# Side-chain changes in a minibinder against a Pontosvirinae coil containing protein

The target was a coil containing protein from Pontosvirinae.

Target sequence: MFPNKHNAVFAKKMCMMSVYQLECEVRVCERQLKLPFLRKDTYDWGPGVGKYHYSHKTRMALVKCIPMWAERILLIEDYLPMAKLMED

Starting binder sequence: PRRLTPEERRAAERAQRVARRINPNFDPEAFYEALERGMEIQAGVPGFSINDLIIRVAFMVAEGETPEQIEAFLRELAEELAQ

The predicted pose of the binder on its target:
Amino acid sequence: MFPNKHNAVFAKKMCMMSVYQLECEVRVCERQLKLPFLRKDTYDWGPGVGKYHYSHKTRMALVKCIPMWAERILLIEDYLPMAKLMED
Amino acid sequence: PRRLTPEERRAAERAQRVARRINPNFDPEAFYEALERGMEIQAGVPGFSINDLIIRVAFMVAEGETPEQIEAFLRELAEELAQ
């Protein structure tokens, strides 16, 4: 339901990745999802506080990529139990 | 605002699953409220994907963006898509 050529290619690659590589990729995706909302604050009072790190134009471009990164996490989560079983 | 179809509800549940990875205190009520407002904006713009809206709203809520910040982002995205 979320057709994305990038994620179709990733789904093929996912089957050749180790559990460790998959877990690292989840962390990469999570970091990418946080970039549009990253703040400049030197003291972190919580989410949504302070000036944004990236310019508005850059944030808009990063926001466009959110669906790709989110779907990649979902694909990994669905596959990971099988990958762990195969490595045992 | 209209009710979500079964497919849209499933997409919303999947989006919340990812959002909870970012913020374990993710608030589903805040998400559905923000989504209702976003759906009003999306309805006015052909080509504004409902599935993309669902995921983007979930992450904006998870990151602590206010309803005003979320609306501003969505309206700007809607303008960009309308051009």
């Amino acid at each position: 339901m979320f057709p994305n050529k990038h994620n179709a290619v990733f789904a093929k690659k996912m089957c050749m990745m180790s559990v460790y590589q998959l877990e690292c990729e989840v962390r990469v995706c999570e970091r990418q999802l946080k970039l549009p909302f990253l703040r400049k604050d030197t003291y972190d009072w919580g989410p949504g506080v302070g000036k944004y790190h990236y310019s508005h134009k850059t944030r808009m471009a990063l926001v466009k990529c959110i669906p790709m990164w989110a779907e990649r996490i979902l694909l990994i989560e669905d596959y990971l139990p099988m990958a762990k079983l195969m490595e045992d | 605002p209209r009710r979500l179809t079964p497919e849209e509800r499933r997409a919303a549940e999947r989006a919340q699953r990812v959002a909870r990875r970012i913020n374990p205190n993710f608030d589903p009520e805040a998400f559905y409220e923000a989504l209702e407002r976003g759906m009003e904006i999306q309805a006015g713009v052909p080509g504004f994907s409902i599935n993309d809206l669902i995921i983007r709203v979930a992450f904006m809520v998870a990151e602590g963006e206010t309803p005003e910040q979320i609306e501003a982002f969505l309206r700007e995205l809607a303008e960009e898509l309308a051009q």

All structures and outcomes below were predicted by computer, and none was measured in the laboratory.

## Step 1: I55K

I55K, in the binder's third helix, was predicted to strengthen binding greatly. Ile55 had rested against the target's Ile66, Pro67 and Ala70. Lysine gave up Ile66 but kept the others and formed a salt bridge with target Glu71, probably benefiting from a hydrocarbon stem that ends in a positive charge. This variant became the running best.

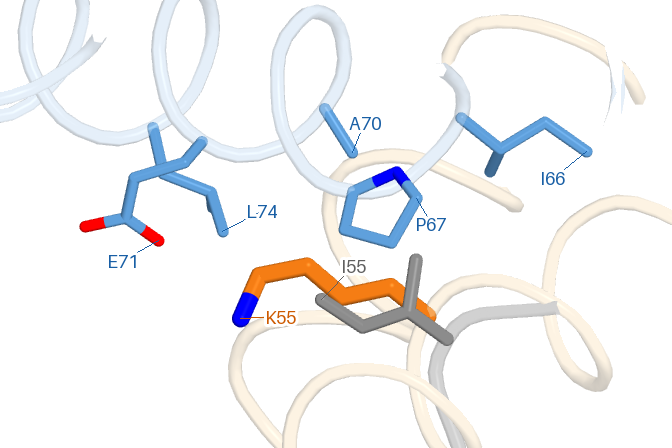
I55K beside target Ile66, Pro67, Ala70 and Glu71, with the old side chain gray, the new one orange and target residues blue. In every panel, a dashed line is a polar contact in that particular model; the text counts only contacts that most of the models share.

## Step 2: R17L

With R17L, in the binder's first helix, computed binding went down sharply. Arg17 had paired with the target's Glu77 and Asp78, whereas leucine found no lasting contact, and binder Arg14 lost its bridge to target Glu71. A short, uncharged side chain seemed poorly matched to this acidic patch, and the change was dropped.

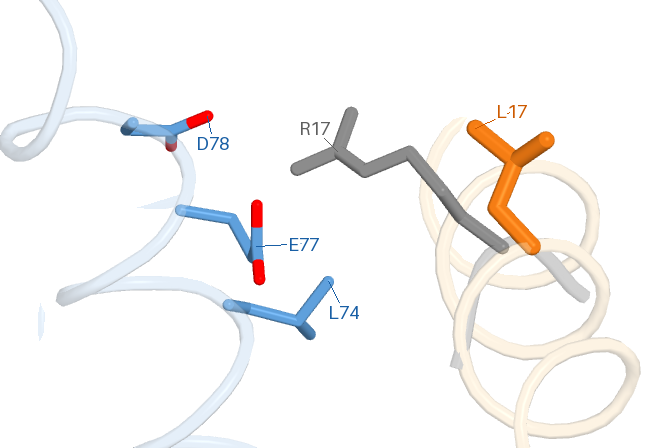
R17L with target Leu74, Glu77 and Asp78.

## Step 3: E63L

Predicted affinity fell steeply with E63L, in the third helix. Glu63 had lain against target Phe37, but the leucine variant could not be placed reliably on the target. Leucine ordinarily suits an aromatic neighbour, so that contact did not explain the loss. Glu63 stayed.

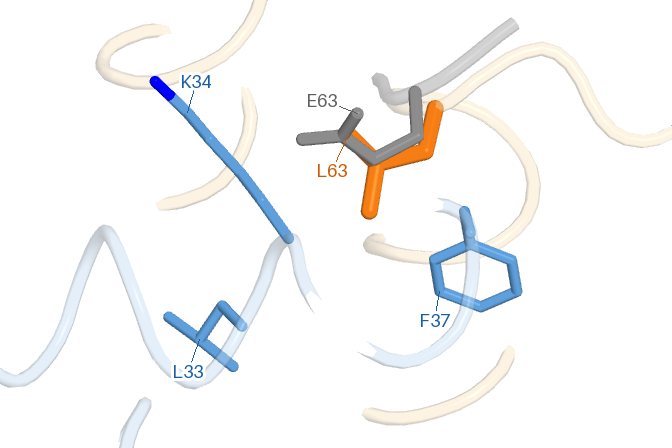
E63L near target Leu33, Lys34 and Phe37.

## Step 4: L77N

L77N, in the fourth helix, was predicted to weaken binding and was set aside. Leu77 had touched target Lys64, while asparagine met target Met60 instead. Binder Leu81 gained contacts, but binder Glu76 lost its hydrogen bond to target His56. A polar amide may have suited this largely nonpolar spot less well.

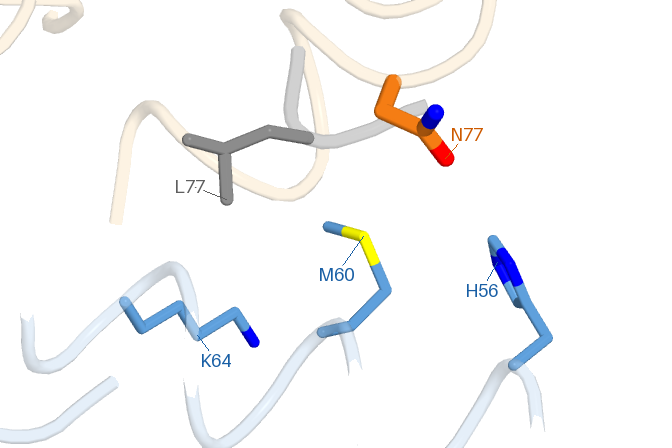
L77N among target His56, Met60 and Lys64.

## Step 5: E63I

E63I sent computed binding far below the running best. The glutamate's contact with target Phe37 again gave way to an uncertain binding arrangement. Since leucine and isoleucine fared alike, the position may have needed glutamate's charge or polarity, and it was retained.

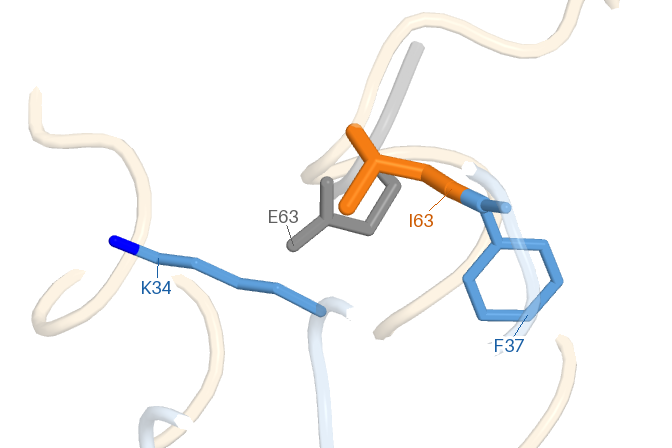
E63I beside target Lys34 and Phe37.

## Step 6: E80I

E80I, in the fourth helix, brought a large fall in predicted affinity and was discarded. Glu80 had leaned on target Met60 and formed a salt bridge with target Lys64, whereas isoleucine only grazed them. Losing the charge pair was the likely cost.

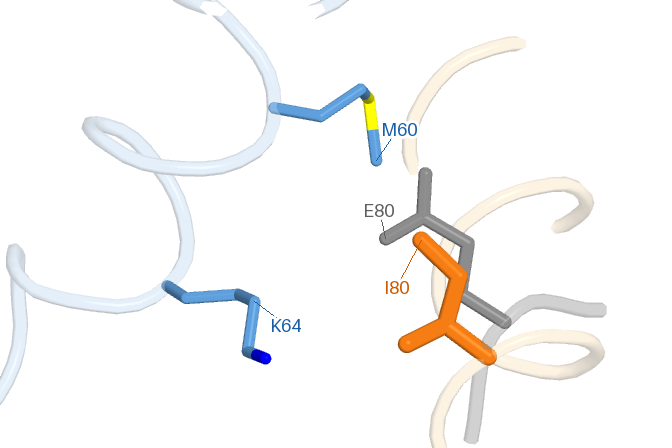
E80I with target Met60 and Lys64.

## Step 7: L77E

L77E was predicted to weaken binding greatly, so leucine remained. Like asparagine, glutamate contacted target Met60 in place of Lys64, and it formed no salt bridge with that lysine. Binder Arg56 also lost its hydrogen bonds to the backbone of target Val63 and Lys64, suggesting that a charge here disturbed neighbouring contacts.

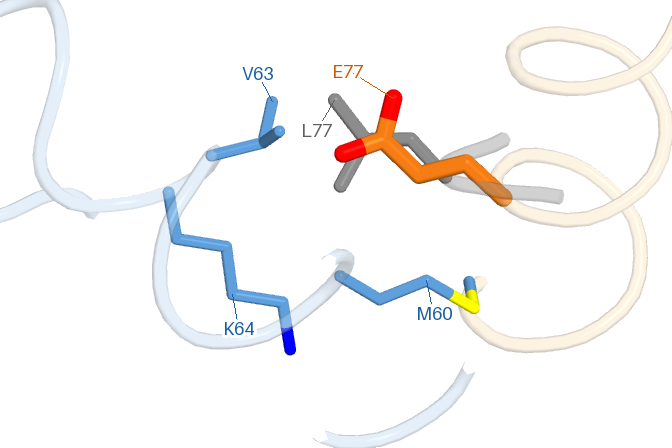
L77E near target Met60, Val63 and Lys64.

## Step 8: I22W and L77H

Together, I22W in the first helix and L77H in the fourth drove computed binding down sharply. Ile22 had touched the target's Glu30 and Lys34, and Leu77 its Lys64, but the new complex could not be modelled with confidence. Tryptophan's bulk, histidine's polarity or both might have been responsible. Neither change was kept.

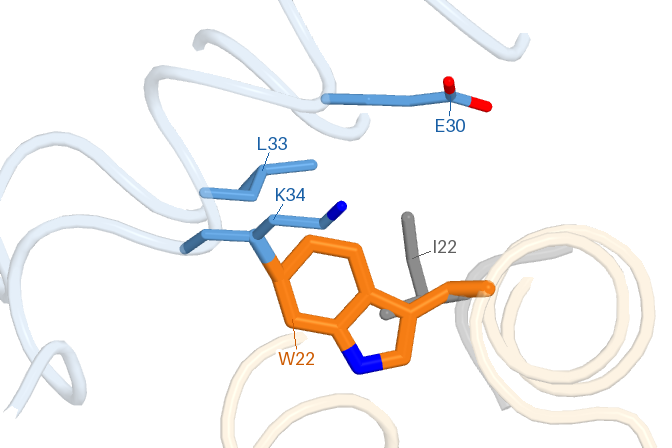
I22W beside target Glu30, Leu33 and Lys34.

## Step 9: M60L

Predicted affinity fell with M60L, in the binder's third helix. Both side chains touched target Phe37, but with leucine, binder Glu65 lost its salt bridge to target Arg39 and its close fit against Tyr52. The unbranched methionine, which stayed, perhaps accommodated its neighbours more easily.

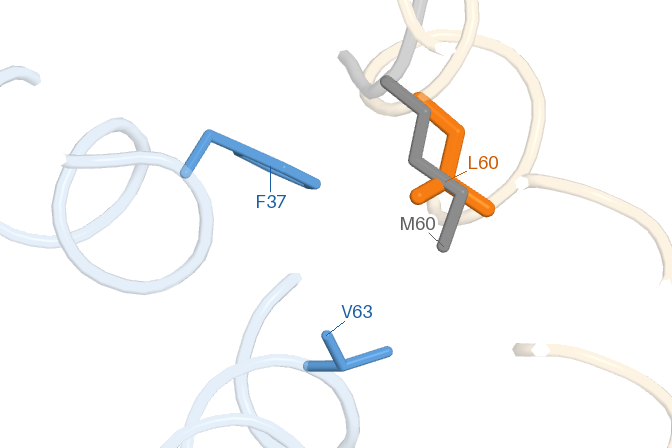
M60L with target Phe37 and Val63.

## Step 10: F59W

Computed binding went up with F59W, in the third helix, and the change joined Lys55 in the running best. Phe59 had sat against the target's Leu33 and Ile66. Tryptophan kept both, reached target Phe37 and hydrogen-bonded to the Leu33 backbone. Its larger ring and its NH donor, which phenylalanine lacks, could each have helped.

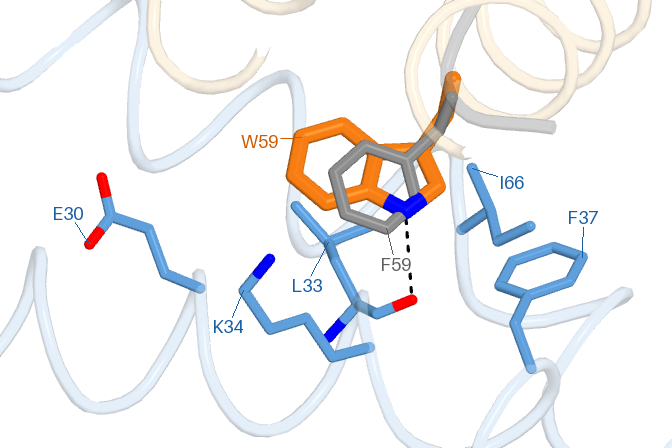
F59W among target Leu33, Phe37 and Ile66.

## Step 11: R17N and E65Q

R17N combined with E65Q, in the loop after the third helix, was predicted to weaken binding severely. Arg17 had bridged to the target's Glu77 and Asp78, and Glu65 to its Arg39. With neutral amides at both sites, no dependable placement emerged. Lost charge pairing was a plausible cause, though each change's share was unknown, and both were dropped.

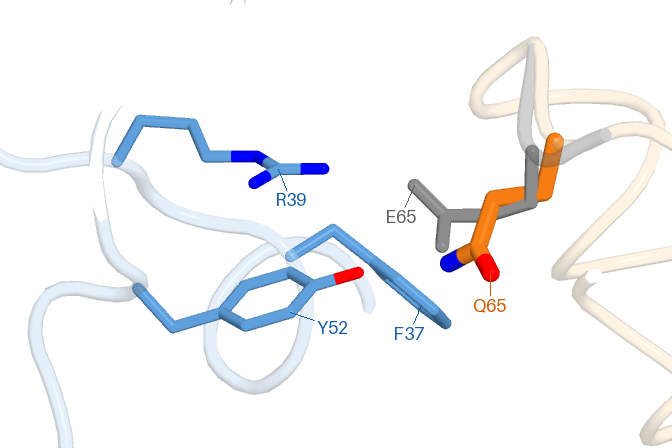
E65Q, with the variant laid onto the earlier design's pose, near target Phe37, Arg39 and Tyr52.

## Step 12: E65P

E65P lowered predicted affinity and was not carried forward. Proline preserved the loop's contact with target Phe37 but lacked glutamate's salt bridge to target Arg39 and hydrogen bond to Tyr52. Nonpolar contact alone apparently could not replace the carboxylate.

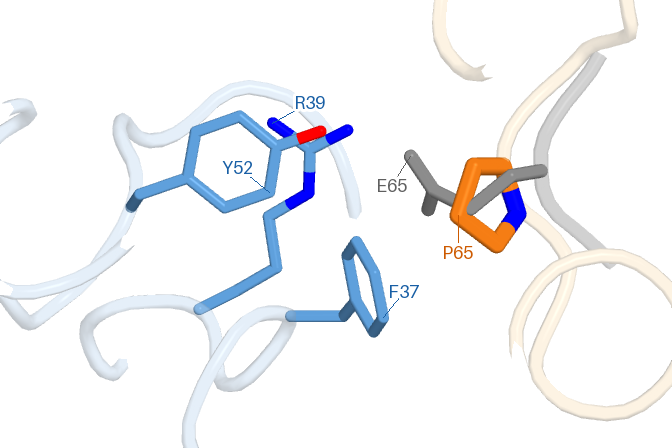
E65P beside target Phe37, Arg39 and Tyr52.

## Step 13: L77N

L77N, now made alongside binder Trp59, took computed binding down steeply. Leucine had touched the target's Met60 and Lys64, whereas asparagine kept only Met60, and binder Glu65 and Phe73 lost contact with target Phe37. The penalty exceeded that in step 4, suggesting that a change's cost depended on the surrounding sequence. Leu77 stayed.

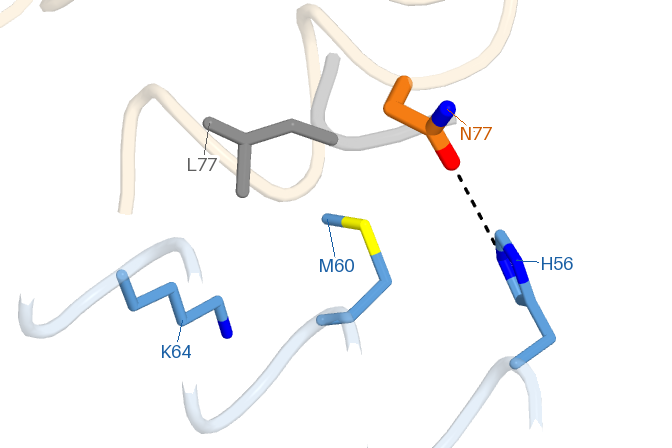
L77N with target His56, Met60 and Lys64.

## Step 14: D52I

Predicted affinity fell a long way with D52I, in the third helix, leaving the running best unchanged. Asp52 had rested on target Pro67, and with isoleucine the binder's position became uncertain. That modest contact did not account for so large an effect.

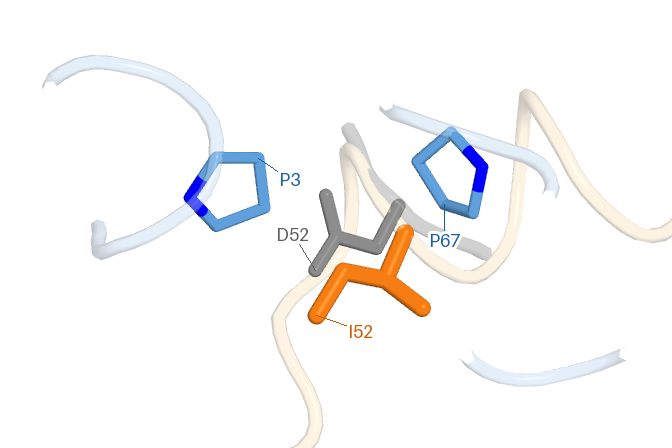
D52I, with the variant laid onto the earlier design's pose, near target Pro3 and Pro67.

## Step 15: R56Q

R56Q, also in the third helix, was predicted to weaken binding greatly and was rejected. Arg56 had hydrogen-bonded to the backbone of target Val63 and Lys64 while lying along Lys64, Ile66 and Pro67. Glutamine retained only the Ile66 contact, probably because it lacked arginine's reach and array of hydrogen-bond donors.

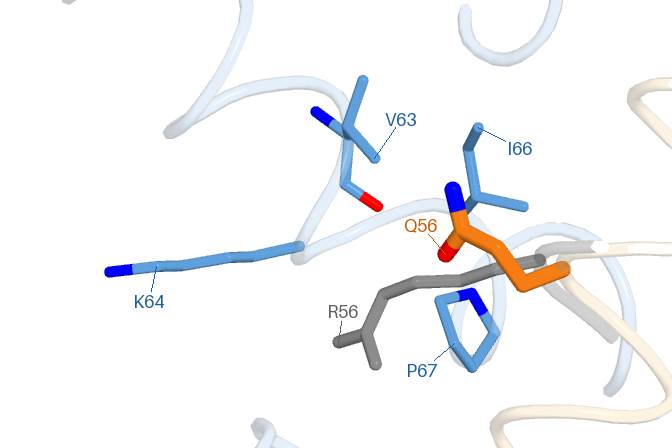
R56Q among target Val63, Lys64, Ile66 and Pro67.

## Step 16: R21H

Computed binding dropped sharply with R21H, in the first helix. Arg21 had formed salt bridges with the target's Glu30 and Glu77 and touched its Ile73, while the histidine variant gave no trustworthy complex. Shorter and mostly neutral, histidine presumably could not span those acids. Arginine was kept.

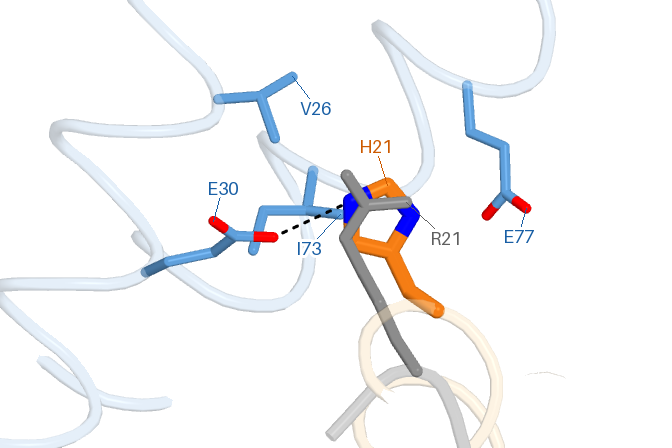
R21H with target Val26, Glu30, Ile73 and Glu77.

## Step 17: S49D and W59I

Predicted affinity rose when S49D, in the loop before the third helix, was paired with W59I, and both were kept. Ser49 had only brushed target Met1, and aspartate made no persistent contact. Ile59 held on to target Leu33 and Ile66 but lost tryptophan's hydrogen bond and Phe37 contact. Binder Val18, Ile22 and Glu63 gained contacts with target Ala70, Leu33 and Lys34, respectively. A smaller side chain may have let these neighbours settle closer, but neither change was tested alone, so neither could be credited.

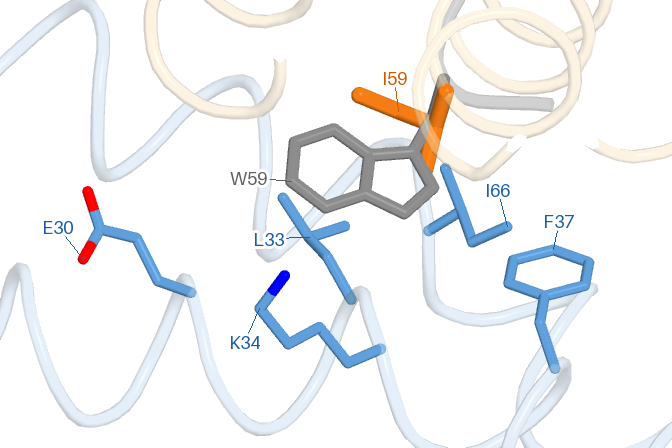
W59I beside target Leu33, Lys34, Phe37 and Ile66.

## The resulting design

The best design overall carried S49D, I55K and F59I relative to the start, and its predicted binding was far stronger.

Final binder sequence: PRRLTPEERRAAERAQRVARRINPNFDPEAFYEALERGMEIQAGVPGFDINDLIKRVAIMVAEGETPEQIEAFLRELAEELAQ

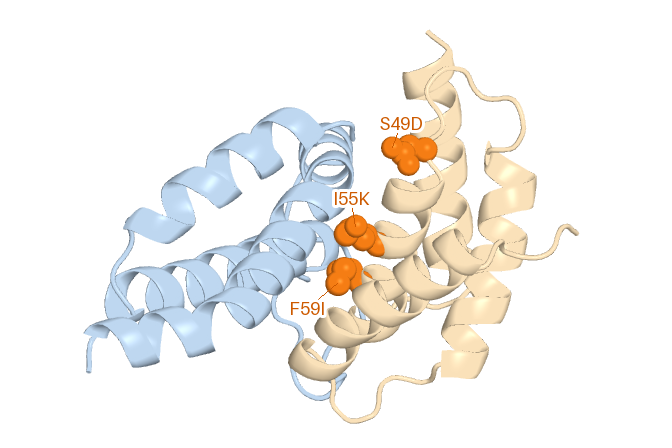
The whole final complex, with the target pale blue, the binder pale orange and side chains that differ from the start as orange spheres.

## What this target wants from a binder

The predictions favored nonpolar contacts surrounded by complementary charges. On the binder's first helix, that meant long, positive side chains at 17 and 21, facing the target's Glu30, Glu77 and Asp78. Binder Lys55 joined Arg14 in pairing with target Glu71, and binder Arg56 reached the target backbone. Glutamates were preferred at binder positions 65 and 80, opposite target Arg39 and Lys64.

Among the binder's nonpolar residues, the predictions favored methionine at 60, leucine at 77 and a hydrophobic side chain at 59 against target Leu33 and Ile66. Tryptophan served well there, and isoleucine did better when accompanied by Asp49.

The changes to avoid, by these predictions, were shortening or neutralizing the charged partners, putting polar or charged groups at binder position 77, and replacing binder Asp52 or Glu63 with branched hydrophobic residues, even where the neighbouring target surface looked nonpolar.